A histidine in a β-strand of the target, an MPN domain-containing protein from Sphingomonas sp. EC-HK361, lies where two parts of the binding site meet. The starting design, an 82-residue minibinder, lays its first strand alongside that strand and its first helix across a neighbouring, largely nonpolar surface. All structures and outcomes here are computed predictions, not experimental measurements.

Target sequence: MFGRMEGRDDPIAALFEPLAKAPRELCAAAYFDRRGALLGLRHCGAGDASTVELPFRSITIDTLAFGAREVVLAHNHPSGDPRPSEADLALTRRLSQALAAIDAHLHDHLIMAAGSRFSFRAAGLL

Starting binder, the first baseline: QKEKENDNWFSLIPNKDGSFTFKPANKNGGKLSEEDYKFYIAILKKVLLFLKKFGYSEISIKSVEKIIKKLEKEYKDFLKSQ

Folding the sequences together gives this model.
């Protein structure tokens, strides 16, 4: 699944398409076992967050609770600009390191915007 | 107490038999806004397409279909109560 399905028709990215239309920043994470089976999907800030901070602690706890080996994080930019901020870069690096420490892998971090998206993995940043 | 339950997160979690359980965010006493309904229904429909594309079991697919139909009914009822 993960090795073959990346690119323009990425089925994992398709899961997060509804984020692109959200009027404020939201995030979601999908959790998979090592074979690519979906173990869970969760999001943060549904109606509460005014600015998305990566829910670093919650993702780490969820990864352990699900027994997940692959994690995909996504959030949106209502501005329409899918480029990562400096904060996005720093938190993604930290999350990748934290997941590696518990024998899991941050497979990708996707930034969804209207009509476009940014993939940290495709950009070589993961 | 509030941080212990992490109630700001919705969950879609597989059960042992392959079915999924949906738990919406427990924000605001479990009451969902119109935007919550729209978002949950939209993302679960994408999950359904994903499961069908990768040949997940009928138990998995049917459980997500049932969750979507339940949320759509609840959404209609929510709109009538407004």
């Amino acid at each position: 699944m993960f090795g073959r399905m990346e690119g323009r028709d990425d089925p994992i990215a398709a899961l997060f398409e509804p984020l692109a239309k959200a009027p404020r920043e939201l995030c979601a994470a999908a959790y998979f076992d090592r074979r690519g089976a979906l173990l869970g999907l969760r999001h943060c800030g549904a109606g509460d967050a005014s600015t998305v901070e990566l829910p670093f602690r919650s993702i780490t706890i969820d990864t352990l609770a699900f027994g997940a080996r692959e994690v995909v994080l996504a959030h949106n930019h209502p501005s329409g600009d899918p480029r990562p901020s400096e904060a996005d870069l720093a938190l993604t690096r930290r999350l990748s390191q934290a997941l590696a420490a518990i024998d899991a892998h941050l497979h990708d971090h996707l930034i969804m915007a209207a009509g476009s998206r940014f993939s940290f993995r495709a950009a070589g940043l993961l | 107490q509030k941080e212990k339950e992490n109630d700001n997160w919705f969950s879609l979690i597989p059960n042992k038999d392959g079915s999924f359980t949906f738990k919406p965010a427990n924000k605001n006493g479990g009451k969902l806004s119109e935007e919550d309904y729209k978002f949950y229904i939209a993302i679960l429909k994408k999950v359904l397409l994903f499961l069908k594309k990768f040949g997940y079991s009928e138990i998995s697919i049917k459980s997500v279909e049932k969750i979507i139909k339940k949320l759509e009914k609840e959404y209609k009822d929510f709109l009538k109560s407004q």

## Candidate 1: L12R

Predicted affinity following L12R turns out lower. Leu12, in the binder's first strand, makes a backbone hydrogen bond with target Leu41. Arginine could keep that bond in principle, so its charge may be the difficulty, but the candidate cannot be placed reliably.

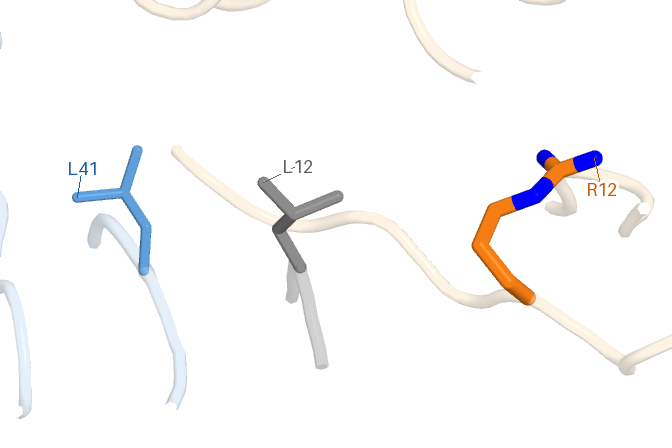
L12R laid onto the earlier pose, with the old side chain gray, the new one orange and target Leu41 blue. In every panel, a dashed line is a polar contact in that particular model; the text counts only contacts that most of the models share.

## Candidate 2: W9F+F50L

As a result of W9F+F50L, modelled affinity decreases. Binder Trp9 covers target Arg42, His43, Cys44, Pro55 and Ser58, while Phe50 in the binder's helix meets target Met1, Pro11, Leu15 and Phe32. Both replacements offer less surface, but no dependable pose emerges and neither can be blamed alone.

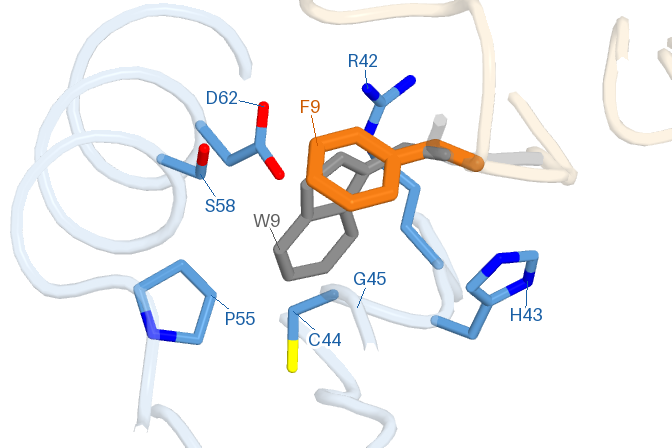
W9F with target Arg42, His43, Cys44, Pro55 and Ser58.

## Candidate 3: F50L+F54W

The binder with F50L+F54W is a weaker predicted hit than the baseline. Both original helix phenylalanines rest against target Met1 and Pro11, and the new arrangement is uncertain. F50L recurs in two weaker candidates, which casts suspicion on it without isolating it.

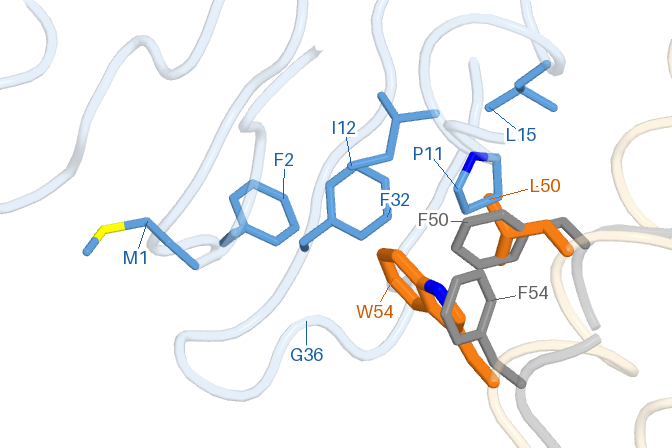
F50L+F54W with target Met1, Pro11, Leu15 and Phe32.

## Candidate 4: F39L

Computed affinity following F39L is much higher, and this candidate becomes the baseline. In the binder's helix, Phe39 touches target Pro18, Leu19 and His43; leucine keeps the first two. Binder Asn8 gains a backbone hydrogen bond with target Gly45, while binder Ile43 leaves target Leu41. The smaller side chain may let helix and strand settle more comfortably.

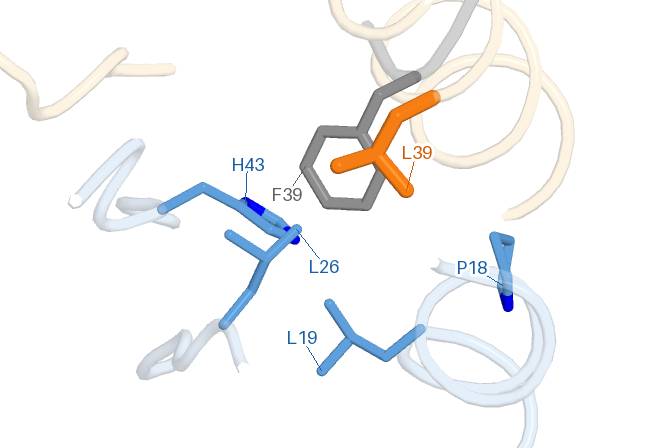
F39L with target Pro18, Leu19 and His43.

## Candidate 5: F20M

With F20M, predicted affinity roughly holds, and the baseline stays. Phe20, in the binder's second strand, only grazes target Leu38, and methionine finds no lasting contact. Binder Ser11 loses its hydrogen bond to target Arg42, apparently at little cost.

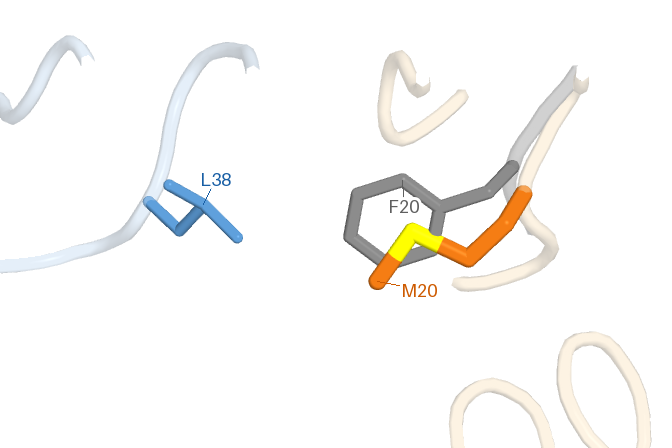
F20M with target Leu38.

## Candidate 6: K46L

K46L gives a much weaker predicted hit than the baseline. Lys46 in the binder's helix lies against target Ala14, Leu15 and Pro18 and forms a salt bridge with Glu17. Leucine yields no trustworthy pose, plausibly because it cannot supply that charge pairing.

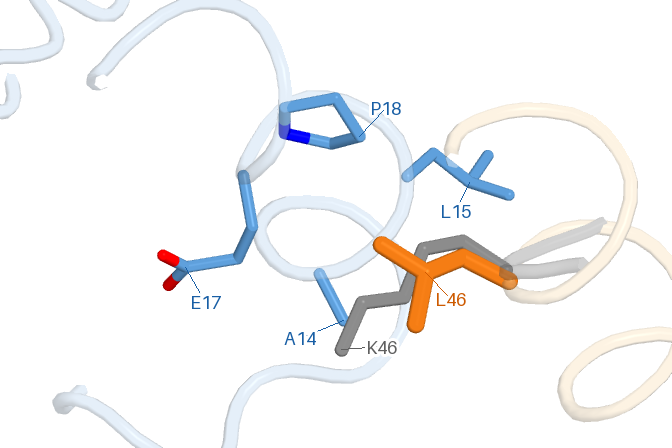
K46L with target Ala14, Leu15, Glu17 and Pro18.

## Candidate 7: F10M

Modelled affinity following F10M turns out much higher, and the edit joins F39L in the baseline. Binder Met10 keeps the strand's backbone hydrogen bond with target His43 and adds packing against it, perhaps because a flexible chain fits where a rigid ring does not. Binder Lys53 also reaches target Pro11, although binder Ser11 loses its hydrogen bond to target Arg42.

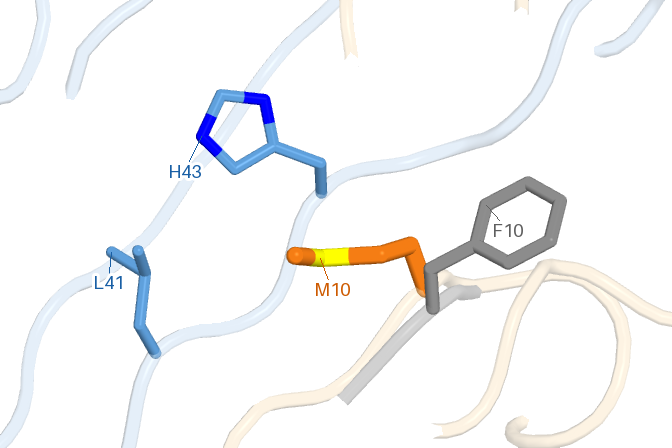
F10M with target Leu41 and His43.

## Candidate 8: V47Y

As a result of V47Y, expected affinity falls sharply. Val47 in the binder's helix only brushes target Leu15 and Leu41. Tyrosine is probably too large for the gap, though there is no reliable pose to confirm this.

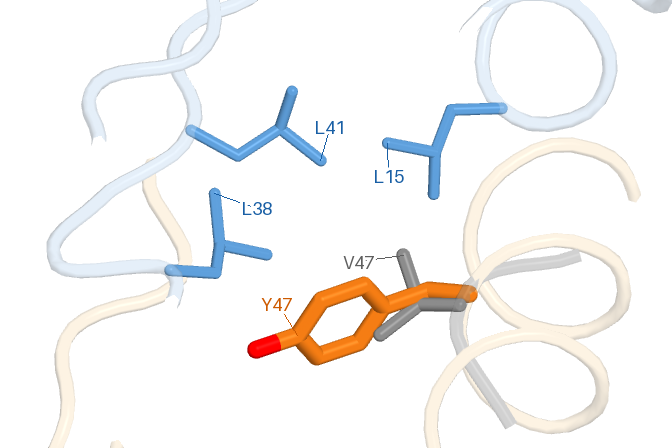
V47Y with target Leu15, Leu38 and Leu41.

## Candidate 9: M10I

The binder with M10I is a far weaker predicted hit than the baseline. The backbone bond to target His43 survives, but packing on it disappears. Binder Lys53 leaves target Pro11, while binder Ser11 regains its bond to target Arg42. Shorter, β-branched isoleucine seems to lack methionine's reach.

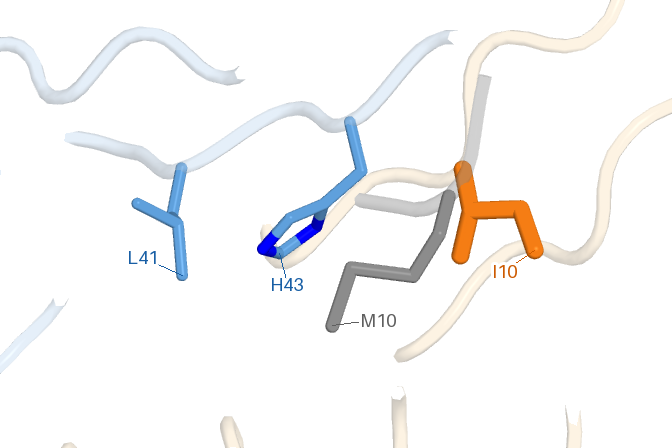
M10I with target Leu41 and His43.

## Candidate 10: I13P

Computed affinity following I13P is much lower. Proline still touches target Phe66, as binder Ile13 does, but the binder's helix loses contacts with target Met1, Pro11 and Ala14 while gaining Leu38. Proline's constrained backbone and missing amide hydrogen likely distort the pairing strand.

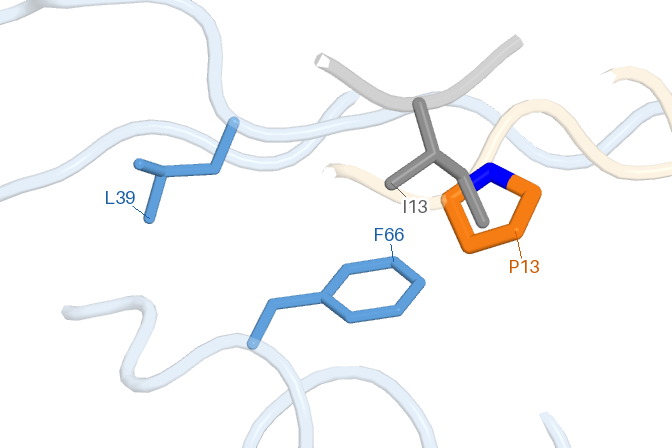
I13P with target Leu39 and Phe66.

## Candidate 11: M10E

With M10E, predicted affinity drops steeply. Glutamate retains both the backbone bond and the packing with target His43, so local contacts do not explain the drop. Binder Pro14 replaces Ile13 against target Phe66, and binder Lys53 leaves target Pro11. Partly burying a charge may be the cost.

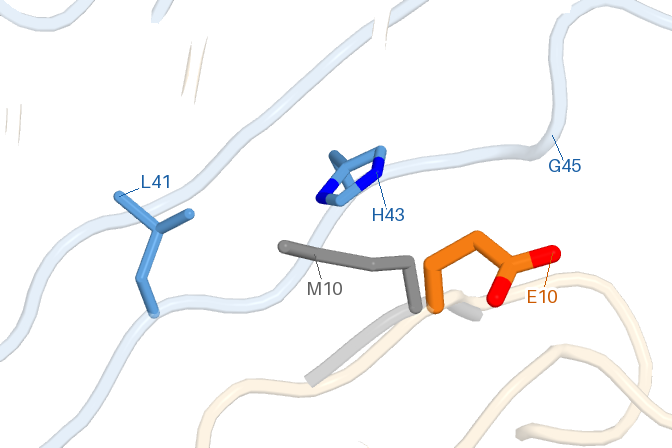
M10E with target Leu41, His43 and Gly45.

## Candidate 12: W9Y+S11D

W9Y+S11D makes a much weaker modelled hit than the baseline. In the binder's strand, Tyr9 trades target Cys27 and Arg42 for Leu26, Gly45 and a backbone bond with His43, while Asp11 forms a salt bridge with target Arg42. The binder's helix loses contacts with target Ala14 and Pro11. The new polar bonds apparently fail to compensate, though the edits' effects cannot be separated.

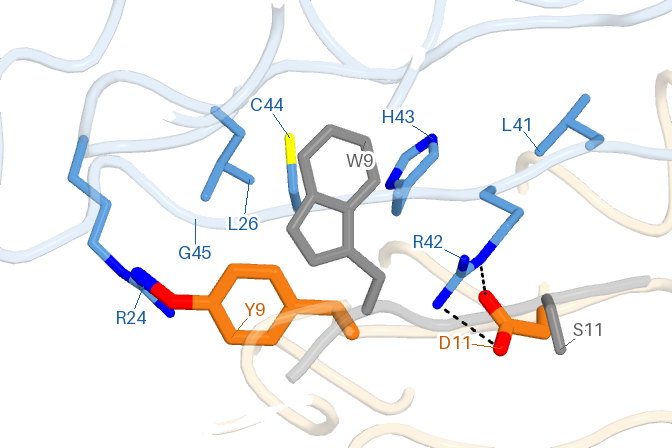
W9Y+S11D, with the old binder laid onto the new pose, beside target Leu26, Arg42, His43 and Cys44.

## Candidate 13: S11A+L12E

Expected affinity following S11A+L12E turns out much lower. Binder Ala11 still touches target Arg42, and binder Glu12 keeps the backbone bond with target Leu41. Elsewhere, contacts with target Cys27, Ala14 and Pro11 give way to others with Phe66 and Leu38. Together with L12R, this suggests that binder position 12 tolerates charge poorly, although S11A may contribute.

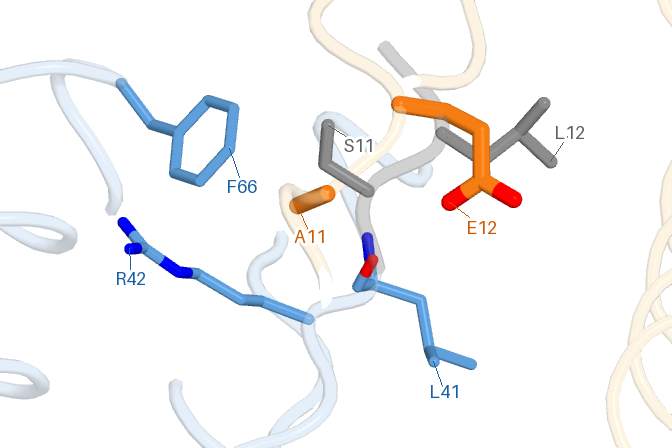
S11A+L12E with target Leu41, Arg42 and Phe66.

## Candidate 14: K27M+I43L

As a result of K27M+I43L, computed affinity decreases. Replacing Lys27 in a binder loop removes a hydrogen bond to the backbone of target Ala46. Binder Leu43 keeps the helix's contacts with target Pro18 and His43, but binder Trp9 leaves target Cys27. Either edit could be responsible.

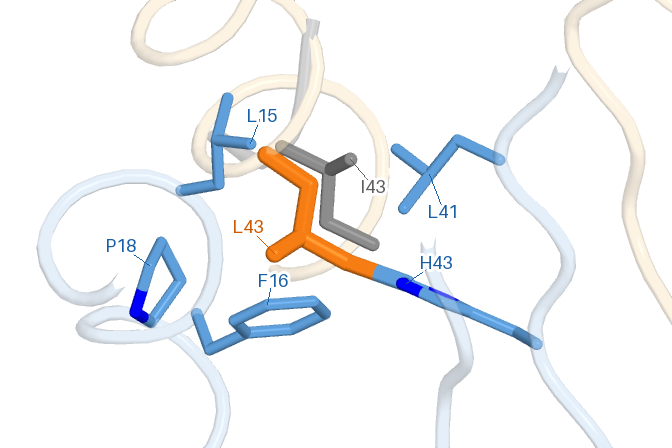
I43L with target Pro18, Leu41 and His43.

## Candidate 15: K4I+P14Q

The binder with K4I+P14Q is a stronger predicted hit, and both edits enter the baseline. In a binder loop, Lys4 has no stable partner, whereas Ile4 lies against target Arg42 and Phe66. Binder Gln14 keeps proline's contact with target Leu39 and adds a backbone hydrogen bond to it, plausibly through the amide hydrogen that proline lacks. Binder Ser11 switches from packing to hydrogen bonding with target Arg42. The gain cannot be assigned to one edit.

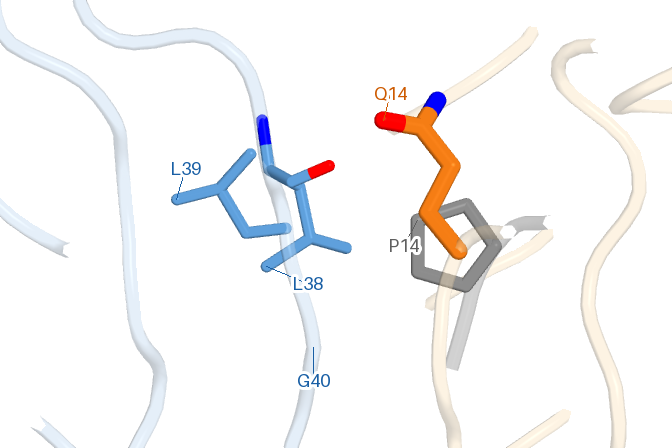
P14Q with target Leu38, Leu39 and Gly40.

## Candidate 16: Y56H

Modelled affinity following Y56H is essentially unchanged, and the edit is not kept. Either side chain in this binder loop hydrogen-bonds to the backbone of target Leu38. Added packing, by binder His56 on target Ala37 and by binder Phe50 and Leu51 on target Leu38, brings no evident benefit.

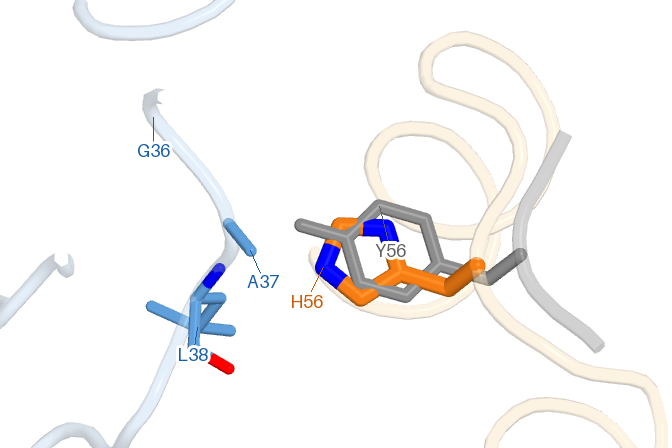
Y56H with target Gly36, Ala37 and Leu38.

## Candidate 17: V47A

With V47A, predicted affinity approximately holds, and the baseline stays. Binder Val47 skims target Leu15, Leu38 and Leu41; alanine skims only Leu15. Binder Phe20 and Lys27 lose their respective contacts with target Leu38 and Ala46. Given V47Y, this position appears to accept shrinking more readily than growth.

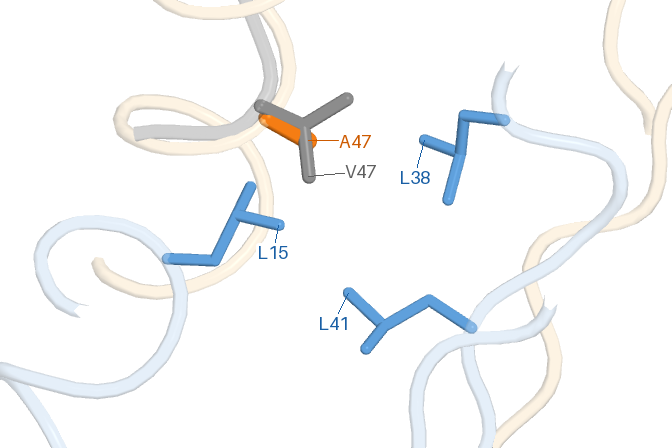
V47A with target Leu15, Leu38 and Leu41.

## What the target wants from a binder

The best design is candidate 15, which carries K4I+F10M+P14Q+F39L. Its interface is confidently modelled, and it is predicted to bind far better than the starting design.

Final sequence: QKEIENDNWMSLIQNKDGSFTFKPANKNGGKLSEEDYKLYIAILKKVLLFLKKFGYSEISIKSVEKIIKKLEKEYKDFLKSQ

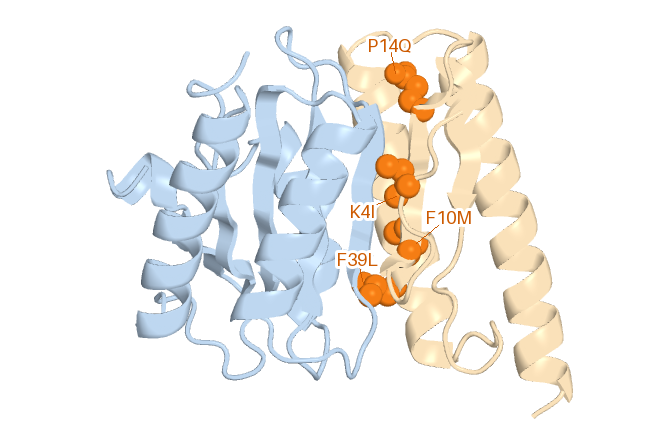
The final complex, with the target pale blue, the binder pale orange and side chains that differ from the start as orange spheres.

The predictions favor a binder strand whose positions 10, 12 and 14 pair with the backbone of target His43, Leu41 and Leu39. Flexible, uncharged methionine is the best residue tried at 10, alongside leucine at 12 and glutamine at 14. Nonpolar side chains flank this pairing: binder Trp9 covers target Arg42 to Cys44, and binder Ile4 and Ile13 meet target Phe66.

On the binder's helix, they favor leucine over phenylalanine at 39 against target Pro18, lysine at 46 opposite target Glu17, a small residue at 47, and retained phenylalanines at 50 and 54 around target Pro11. Binder positions 20 and 56 tolerate the replacements tried. The predictions argue against proline at 13, isoleucine or glutamate at 10, bulk at 47, loss of the lysine at 46 and, probably, charge at 12.